The starting design is a nanobody of 122 residues, modelled against a SiaC family regulatory phosphoprotein domain-containing protein from Cytophagales. It lies across a group of target loops and the adjoining helix, using all three CDRs and part of its framework.

Target sequence: MTQSFVSYPGPAYPQVAIDLNASNFTLQGDSFMLLADEFYGQLTQKLRTLLNSPQLKPPLHCHFDLDYYDTKSFKCIYNILSMLQGSGKKIEVHWKIHFQDYASLETAIDLQGDFPGLNFVFD

Starting design: QVQLQESGGGLVQAGGSLRLSCAASGNILRIEVMGWYRQAPGKEREFVAGISWSGRTAYADSVKGRFTISRDNAKNTVYLQMNSLKPEDTAVYYCAVDVYYDDDDDDTTTYWGQGTQVTVSS

Modelled complex:
Amino acid sequence: MTQSFVSYPGPAYPQVAIDLNASNFTLQGDSFMLLADEFYGQLTQKLRTLLNSPQLKPPLHCHFDLDYYDTKSFKCIYNILSMLQGSGKKIEVHWKIHFQDYASLETAIDLQGDFPGLNFVFD
Amino acid sequence: QVQLQESGGGLVQAGGSLRLSCAASGNILRIEVMGWYRQAPGKEREFVAGISWSGRTAYADSVKGRFTISRDNAKNTVYLQMNSLKPEDTAVYYCAVDVYYDDDDDDTTTYWGQGTQVTVSS
Repeated sequence: MTQSFVSYPGPAYPQVAIDLNASNFTLQGDSFMLLADEFYGQLTQKLRTLLNSPQLKPPLHCHFDLDYYDTKSFKCIYNILSMLQGSGKKIEVHWKIHFQDYASLETAIDLQGDFPGLNFVFD
Repeated sequence: QVQLQESGGGLVQAGGSLRLSCAASGNILRIEVMGWYRQAPGKEREFVAGISWSGRTAYADSVKGRFTISRDNAKNTVYLQMNSLKPEDTAVYYCAVDVYYDDDDDDTTTYWGQGTQVTVSS
């Protein structure tokens, strides 16, 4: 059983880090790849495995540390948040906010409202 | 409903240059991301370059500094300027685009070109 996983599939893809021992998931950087469904589908399966691990010590800390994301990436991430909420596990979502960008703050507030079962922490 | 027309491929000597173009036509509200992938015989398709609607660019390490991606949003066209070409750049190059049809739809559809051959001789 893999205790940790780090992936950087390339340009336009965010870096992925999963650390079972730390109960931590991080998605960092930019997301505007053309094969978003494939990437995020595979990521979703890895997160399901993490959520079902008997070694996981809730809460799972999920860091979305994104500098830029396109609309298709956002839809995929929205679906991941829905899956995380539907899991019934204690999840803490750390969402990066670009405070000089009003739309970034508005998006973060909207996500918090859409997912009342997730505990949002804004950065 | 959307057609992609690729052009600009061909045979070139090492050190030379080519400019690929890919024009999207049809029922298009907006194109979110445009990009280029390539596939050499016996290898998996690999990312070459991408450009977002806002102009953010990304390049594979193997082409950075030699290739330049650009787009003309008025013509729904993406370009790949390929300089200092090497035999290792020999591949079929595919353009791909994510297209919006409707202002209220958060979904896009990905269209792929038929591919254009680039052959770099030593």

Nothing here is measured in a laboratory: the structures are predicted, and each outcome is a computed assessment of the interface. Residues are numbered sequentially along each chain, without an antibody scheme.

In CDR1, the binder's Glu32 hydrogen-bonds to target Thr71, and its Val33 rests against target Phe32, Leu34 and Asp70. CDR2 residues Ser52, Arg56 and Ala58 cover a patch around target Phe32 and Tyr68, with Arg56 forming a salt bridge to target Asp30. In CDR3, Asp98 and Asp107 pair with Lys72 and Lys75 of the target helix. Framework residues Tyr37, Phe47 and Trp112 meet target Leu34, Pro11 and Leu35, respectively. Each mutant is made from the best design so far, the incumbent, and compared with it.

The first mutant combines G35R, D105P and T110D, and it outperforms the starting design in silico. Gly35 in CDR1 only grazes target Leu34, whereas arginine lies against it, hydrogen-bonds to the backbone of target Phe32 and Met33, and forms a salt bridge with target Asp70. In CDR3, Asp110 turns a hydrogen bond to target Lys72 into a salt bridge, and Pro105 brushes target Thr71. Some neighbouring packing is lost or rearranged. The arginine makes the richest new contacts, but the gain belongs to the three substitutions together, and all are carried forward.

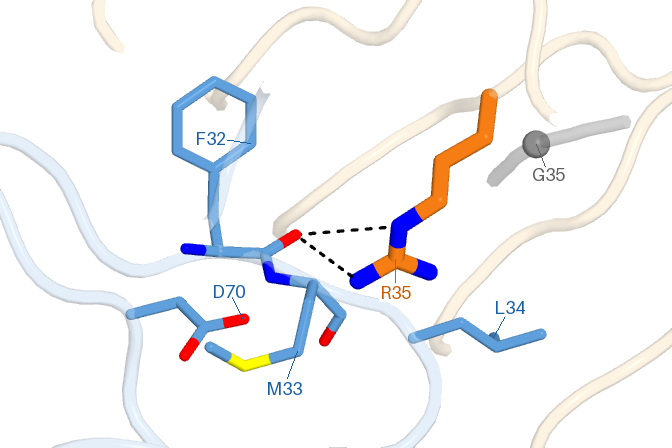
G35R beside target Phe32, Met33, Leu34 and Asp70, with the old side chain in gray, the new one in orange and target residues in blue. Throughout, dashed lines are the polar contacts of just the one model drawn; only those that persist from model to model count as bonds in the text.

With Y100F in CDR3, computed binding goes up. Tyrosine both touches target Thr71 and hydrogen-bonds to it, while phenylalanine keeps only the packing. The hydroxyl may cost more to withdraw from water than its hydrogen bond repays. Phe100 joins the incumbent.

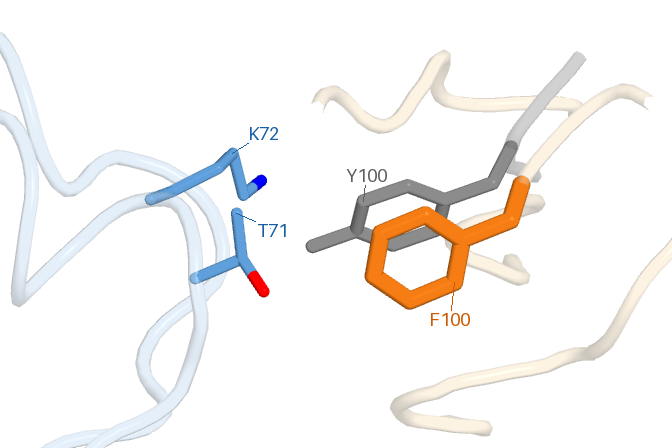
Y100F with target Thr71 and Lys72.

The mutant carrying E32D, D107S and D110T ranks about level with the incumbent. In CDR1, the shorter Asp32 loses the hydrogen bonds to target Thr71 yet stays near the like charge of target Asp70. In CDR3, Ser107 and Thr110 give up salt bridges to target Lys75 and Lys72, though Thr110 gains contact with target Leu34. The contacts do not explain why these losses cost so little. None of the substitutions is kept.

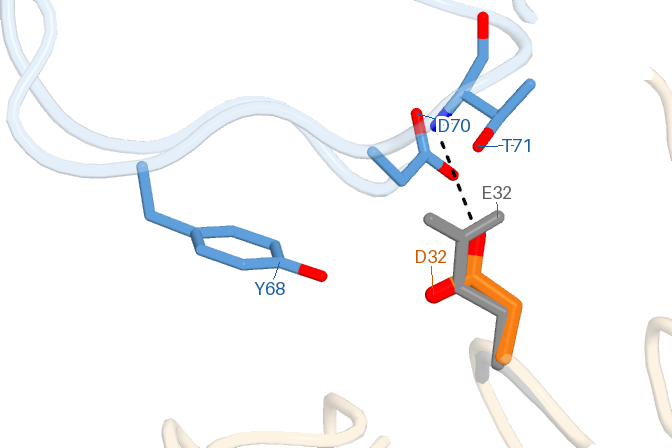
E32D with target Tyr68, Asp70 and Thr71.

Together, V33I, Y59L and F100D give a mutant that is predicted to bind more weakly. The binder's Ile33 meets target Phe32 and Asp70 as valine does, and position 59 in CDR2 still only skims target Pro11. Asp100, however, loses the packing against target Thr71, and the salt bridges from binder Arg35 to target Asp70 and from binder Asp107 to target Lys75 disappear. Another carboxylate in an already acidic CDR3 is a plausible cause, though it is not tested alone. The incumbent stays.

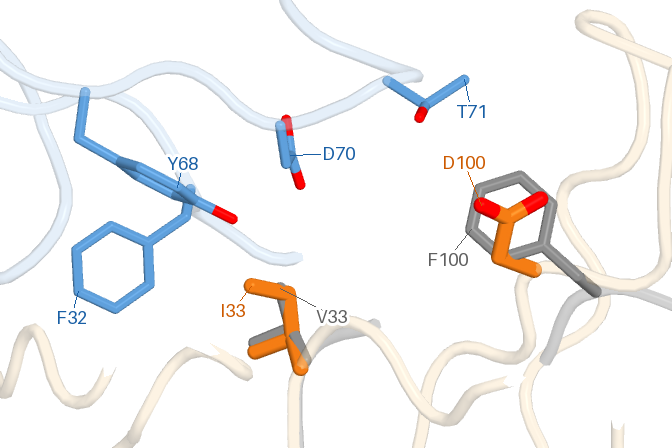
V33I and F100D with target Phe32, Tyr68, Asp70 and Thr71.

V33T, in CDR1, scores far below the incumbent and is discarded. Valine sits against target Phe32 and Asp70, but with threonine the nanobody can no longer be placed reliably. The two side chains are nearly the same shape, which suggests that exchanging a methyl for a hydroxyl beside the target's aromatic ring is the difficulty.

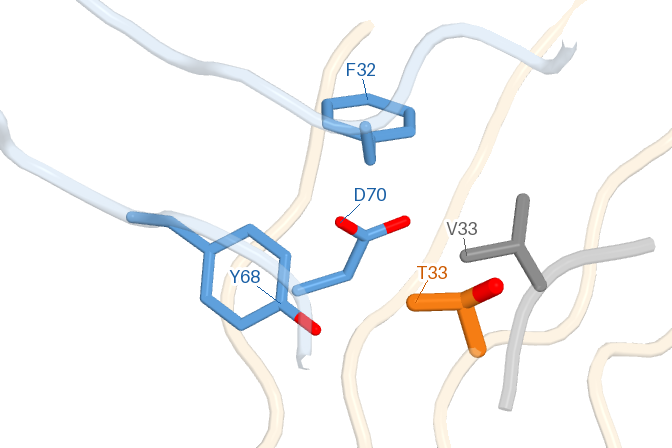
V33T with target Phe32, Tyr68 and Asp70.

After S52D in CDR2, computed binding goes down sharply. The small, neutral serine fits against target Tyr68, whereas the mutant has no dependable arrangement on the target. Aspartate probably brings unwelcome bulk and charge to a region that also holds the target's Asp30 and Asp67. Ser52 remains.

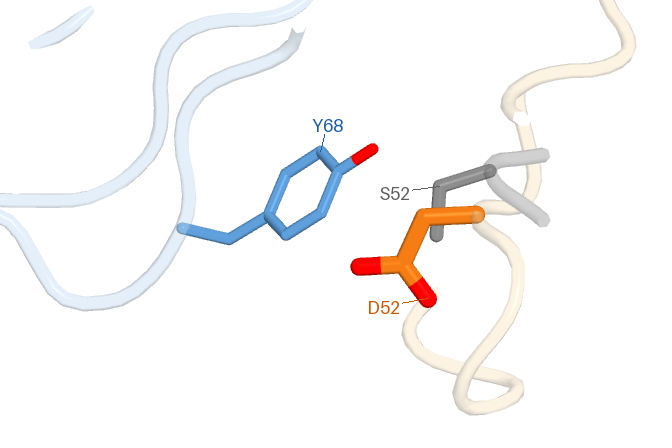
S52D with target Tyr68.

The charge reversal E32R in CDR1 underperforms by a wide margin in silico. Because the binder's Glu32 lies near target Asp70, a positive residue might seem a natural partner. Yet the glutamate also packs there and hydrogen-bonds to both the side chain and backbone of target Thr71, and with arginine the predicted complex becomes uncertain. Since aspartate is tolerated in the earlier triple mutant without those bonds, arginine's size or charge is the likelier problem. Glu32 is retained.

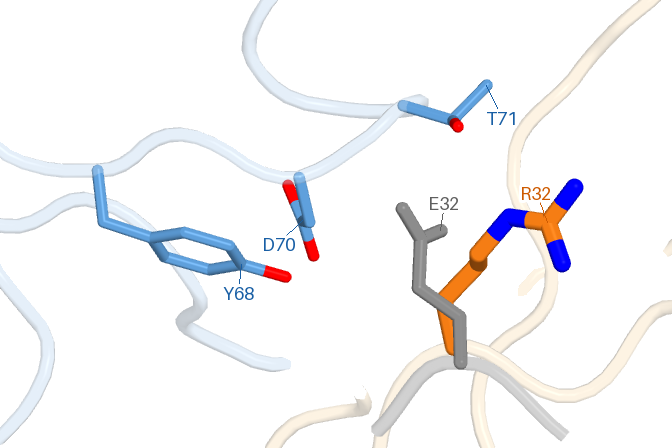
E32R, laid onto the earlier design's pose, with target Tyr68, Asp70 and Thr71.

V99A in CDR3 leaves computed binding essentially unchanged. Neither side chain has a lasting contact with the target. Binder Arg35 is no longer close to the like charge of target Lys72, but this brings no evident benefit, and valine stays.

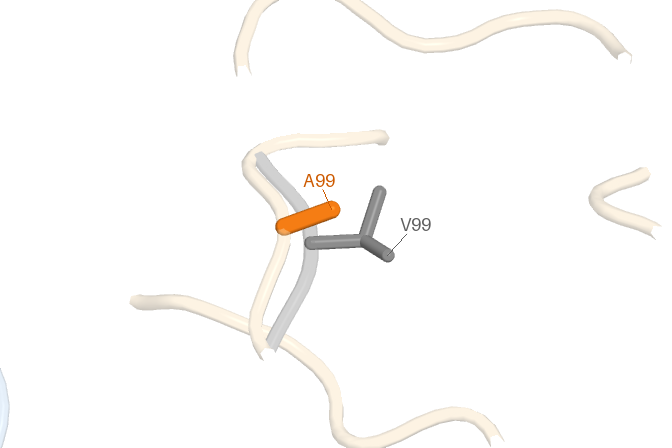
V99A, with no target residue close enough to be drawn.

A mutant with R35G, R56N and D107R ranks far lower than the incumbent. Returning binder position 35 to glycine removes the backbone hydrogen bonds and the bridge to target Asp70. In CDR2, Asn56 keeps contact with target Tyr68 but loses Asp30 and Phe32, while in CDR3, Arg107 cannot pair with target Lys75. Binder Asp98 also loses its bridge to target Lys72. Charge pairing thus fails in all three CDRs, so no single substitution can be blamed, and all are dropped.

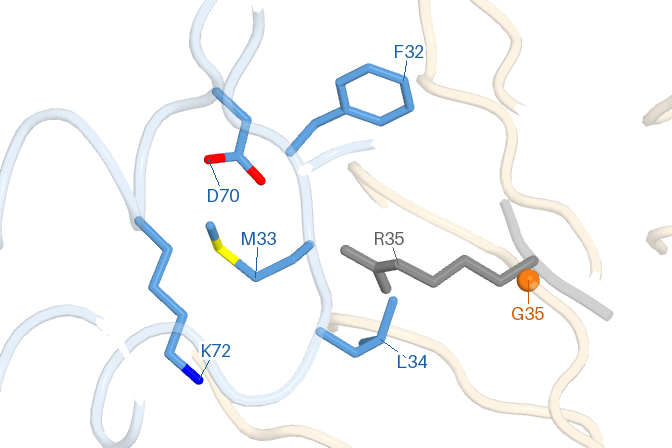
R35G with target Phe32, Met33, Leu34, Asp70 and Lys72.

Y59E scores about the same as the incumbent. Tyrosine and glutamate alike make only glancing contact with target Pro11, so this CDR2 position appears peripheral enough to accept a charge. The substitution is not adopted.

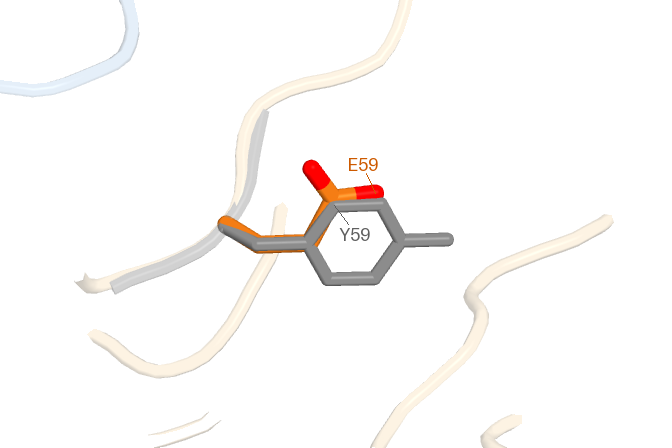
Y59E, with no target residue near enough to show.

With Y101G in CDR3, the nanobody is predicted to bind more tightly. Neither residue holds a steady contact with the target, so the contacts offer no explanation. Glycine permits backbone angles that other residues disfavor and might let the loop settle more comfortably, but that is conjecture. This mutant becomes the incumbent.

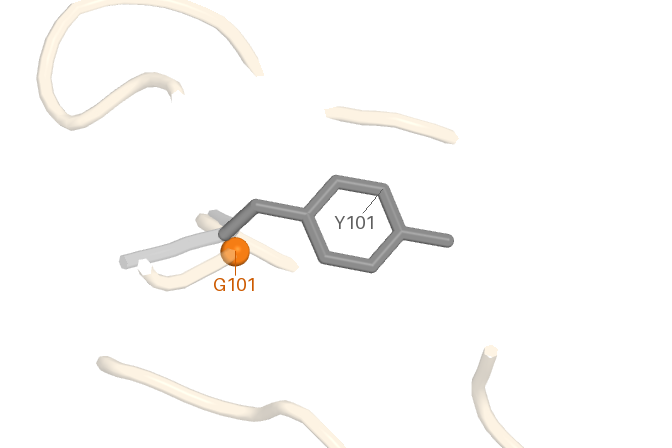
Y101G, with no target residue within drawing distance.

I51V in CDR2 makes no appreciable difference in silico. Both residues only brush target Phe32, so the deleted methyl group seems to contribute little to recognition. Ile51 stays.

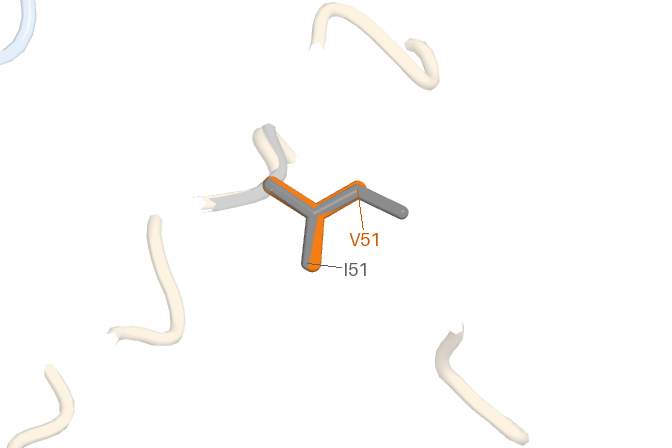
I51V, with no target residue close enough to appear.

D98M in CDR3 sends computed binding steeply down. Aspartate forms a salt bridge with target Lys72 despite lying near target Asp70. Methionine touches both but has no charge to offer, and the bridges from binder Arg35 to target Asp70 and from binder Asp107 to target Lys75 are lost as well. Asp98, which is kept, appears to support a network of alternating charges that is worth more than relief of one repulsion.

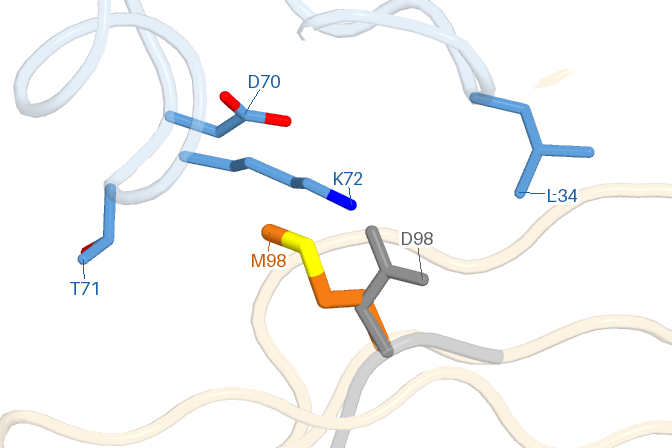
D98M with target Leu34, Asp70, Thr71 and Lys72.

At the same position, D98Y scores far below the incumbent. Tyrosine lies against target Asp70 and Lys72 and hydrogen-bonds to the lysine's backbone, but the salt bridges to target Lys72 and Lys75 are gone. Added packing and a neutral hydrogen bond apparently cannot replace the carboxylate, and the mutant is set aside.

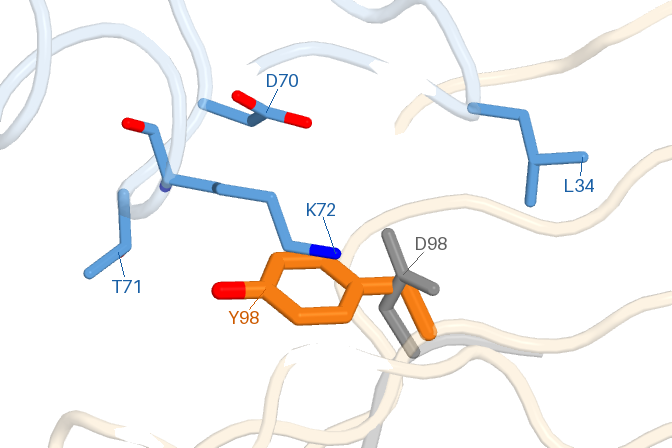
D98Y with target Leu34, Asp70, Thr71 and Lys72.

Y59L on its own ranks alongside the incumbent and is not taken up. Leucine skims target Pro11 just as tyrosine does. This suggests that the earlier decline with V33I, Y59L and F100D arises from one or both of the other substitutions.

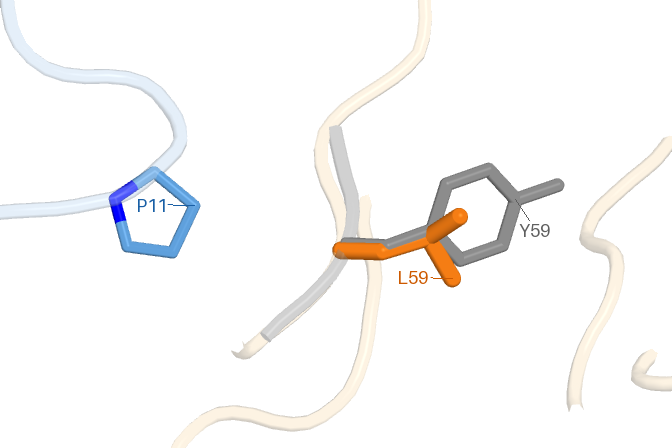
Y59L with target Pro11.

Combining S52F, R56L and D98Q yields a mutant predicted to bind much more weakly. In the incumbent, Ser52 and Arg56 rest against target Tyr68, and Arg56 and Asp98 pair with target Asp30 and Lys72, respectively. The mutant removes both charges and puts a large ring in place of serine, and its placement is too uncertain for contacts to be read. The result agrees with the sensitivity of binder positions 52 and 98 but says nothing separate about Leu56. The incumbent stands.

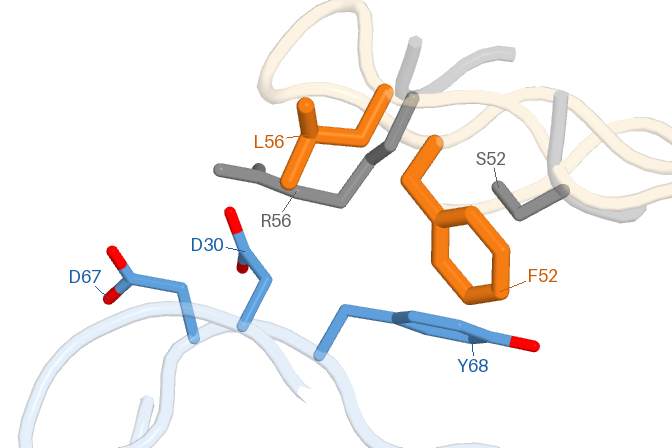
R56L and S52F with target Asp30, Asp67 and Tyr68.

W53E in CDR2 outperforms the incumbent in silico. Tryptophan has no consistent partner on the target, and glutamate only just reaches target Tyr68. So faint a contact hardly accounts for the gain, although shedding a bulky, unengaged ring may help the loop. Glu53 is carried forward.

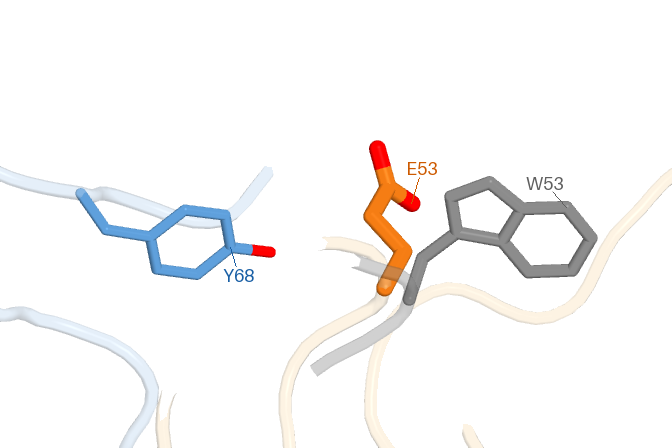
W53E with target Tyr68.

With F100L in CDR3, computed binding holds steady. Leucine preserves the packing against target Thr71, and binder Thr108 gains contact with target Thr71 and Lys72. A nonpolar side chain seems sufficient here, aromatic or not. Phe100 is retained.

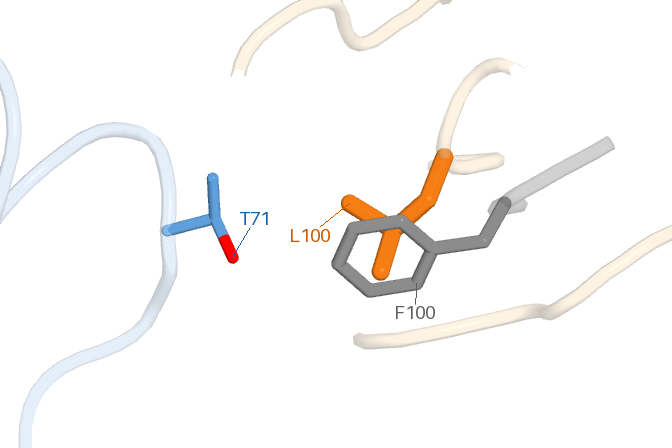
F100L with target Thr71.

The best design overall carries G35R, W53E, Y100F, Y101G, D105P and T110D. It ranks far higher than the starting design, and its interface is predicted with confidence.

Final design: QVQLQESGGGLVQAGGSLRLSCAASGNILRIEVMRWYRQAPGKEREFVAGISESGRTAYADSVKGRFTISRDNAKNTVYLQMNSLKPEDTAVYYCAVDVFGDDDPDDTTDYWGQGTQVTVSS

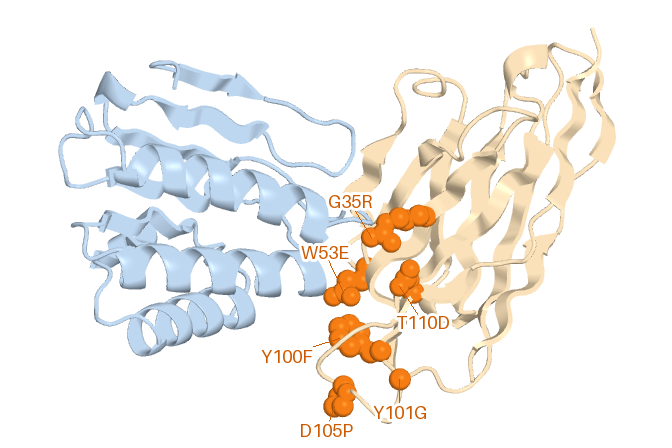
The whole final complex, with the target in pale blue, the binder in pale orange and the side chains that differ from the start as orange spheres.

Against this target, the predictions favor a binder that surrounds a small nonpolar patch with well-placed charges. On the target's loops, they favor arginine at binder position 35, reaching target Asp70 and the backbone of Phe32 and Met33, and arginine at 56, pairing with target Asp30 and Asp67. The evidence for both comes from combined substitutions. On the target's helix, the clearest preference is for binder Asp98 opposite target Lys72, accompanied by an acidic residue at binder position 32 near target Thr71. Binder Asp107 pairs with target Lys75, but it and Asp110 can be replaced in one combination without a predicted cost.

For packing, the predictions favor valine at binder position 33 against target Phe32, a small neutral serine at 52 against target Tyr68, and phenylalanine or leucine at 100 against target Thr71. Binder Tyr37 and Trp112 cover target Leu34, and binder Phe47 and Ala58 cover target Pro11, though none of these is varied. At the binder's margins, Gly101 and Glu53 are preferred to the original aromatics for reasons the contacts leave open, while positions 51, 59 and 99 tolerate the substitutions tried. The changes to avoid in the binder are a hydroxyl at 33, aspartate at 52, arginine at 32, an uncharged replacement at 98 and, less certainly, aspartate at 100. In particular, the nearness of target Asp70 is a poor reason to remove the binder's acids at 32 and 98, since every mutant that does so is predicted to bind far more weakly.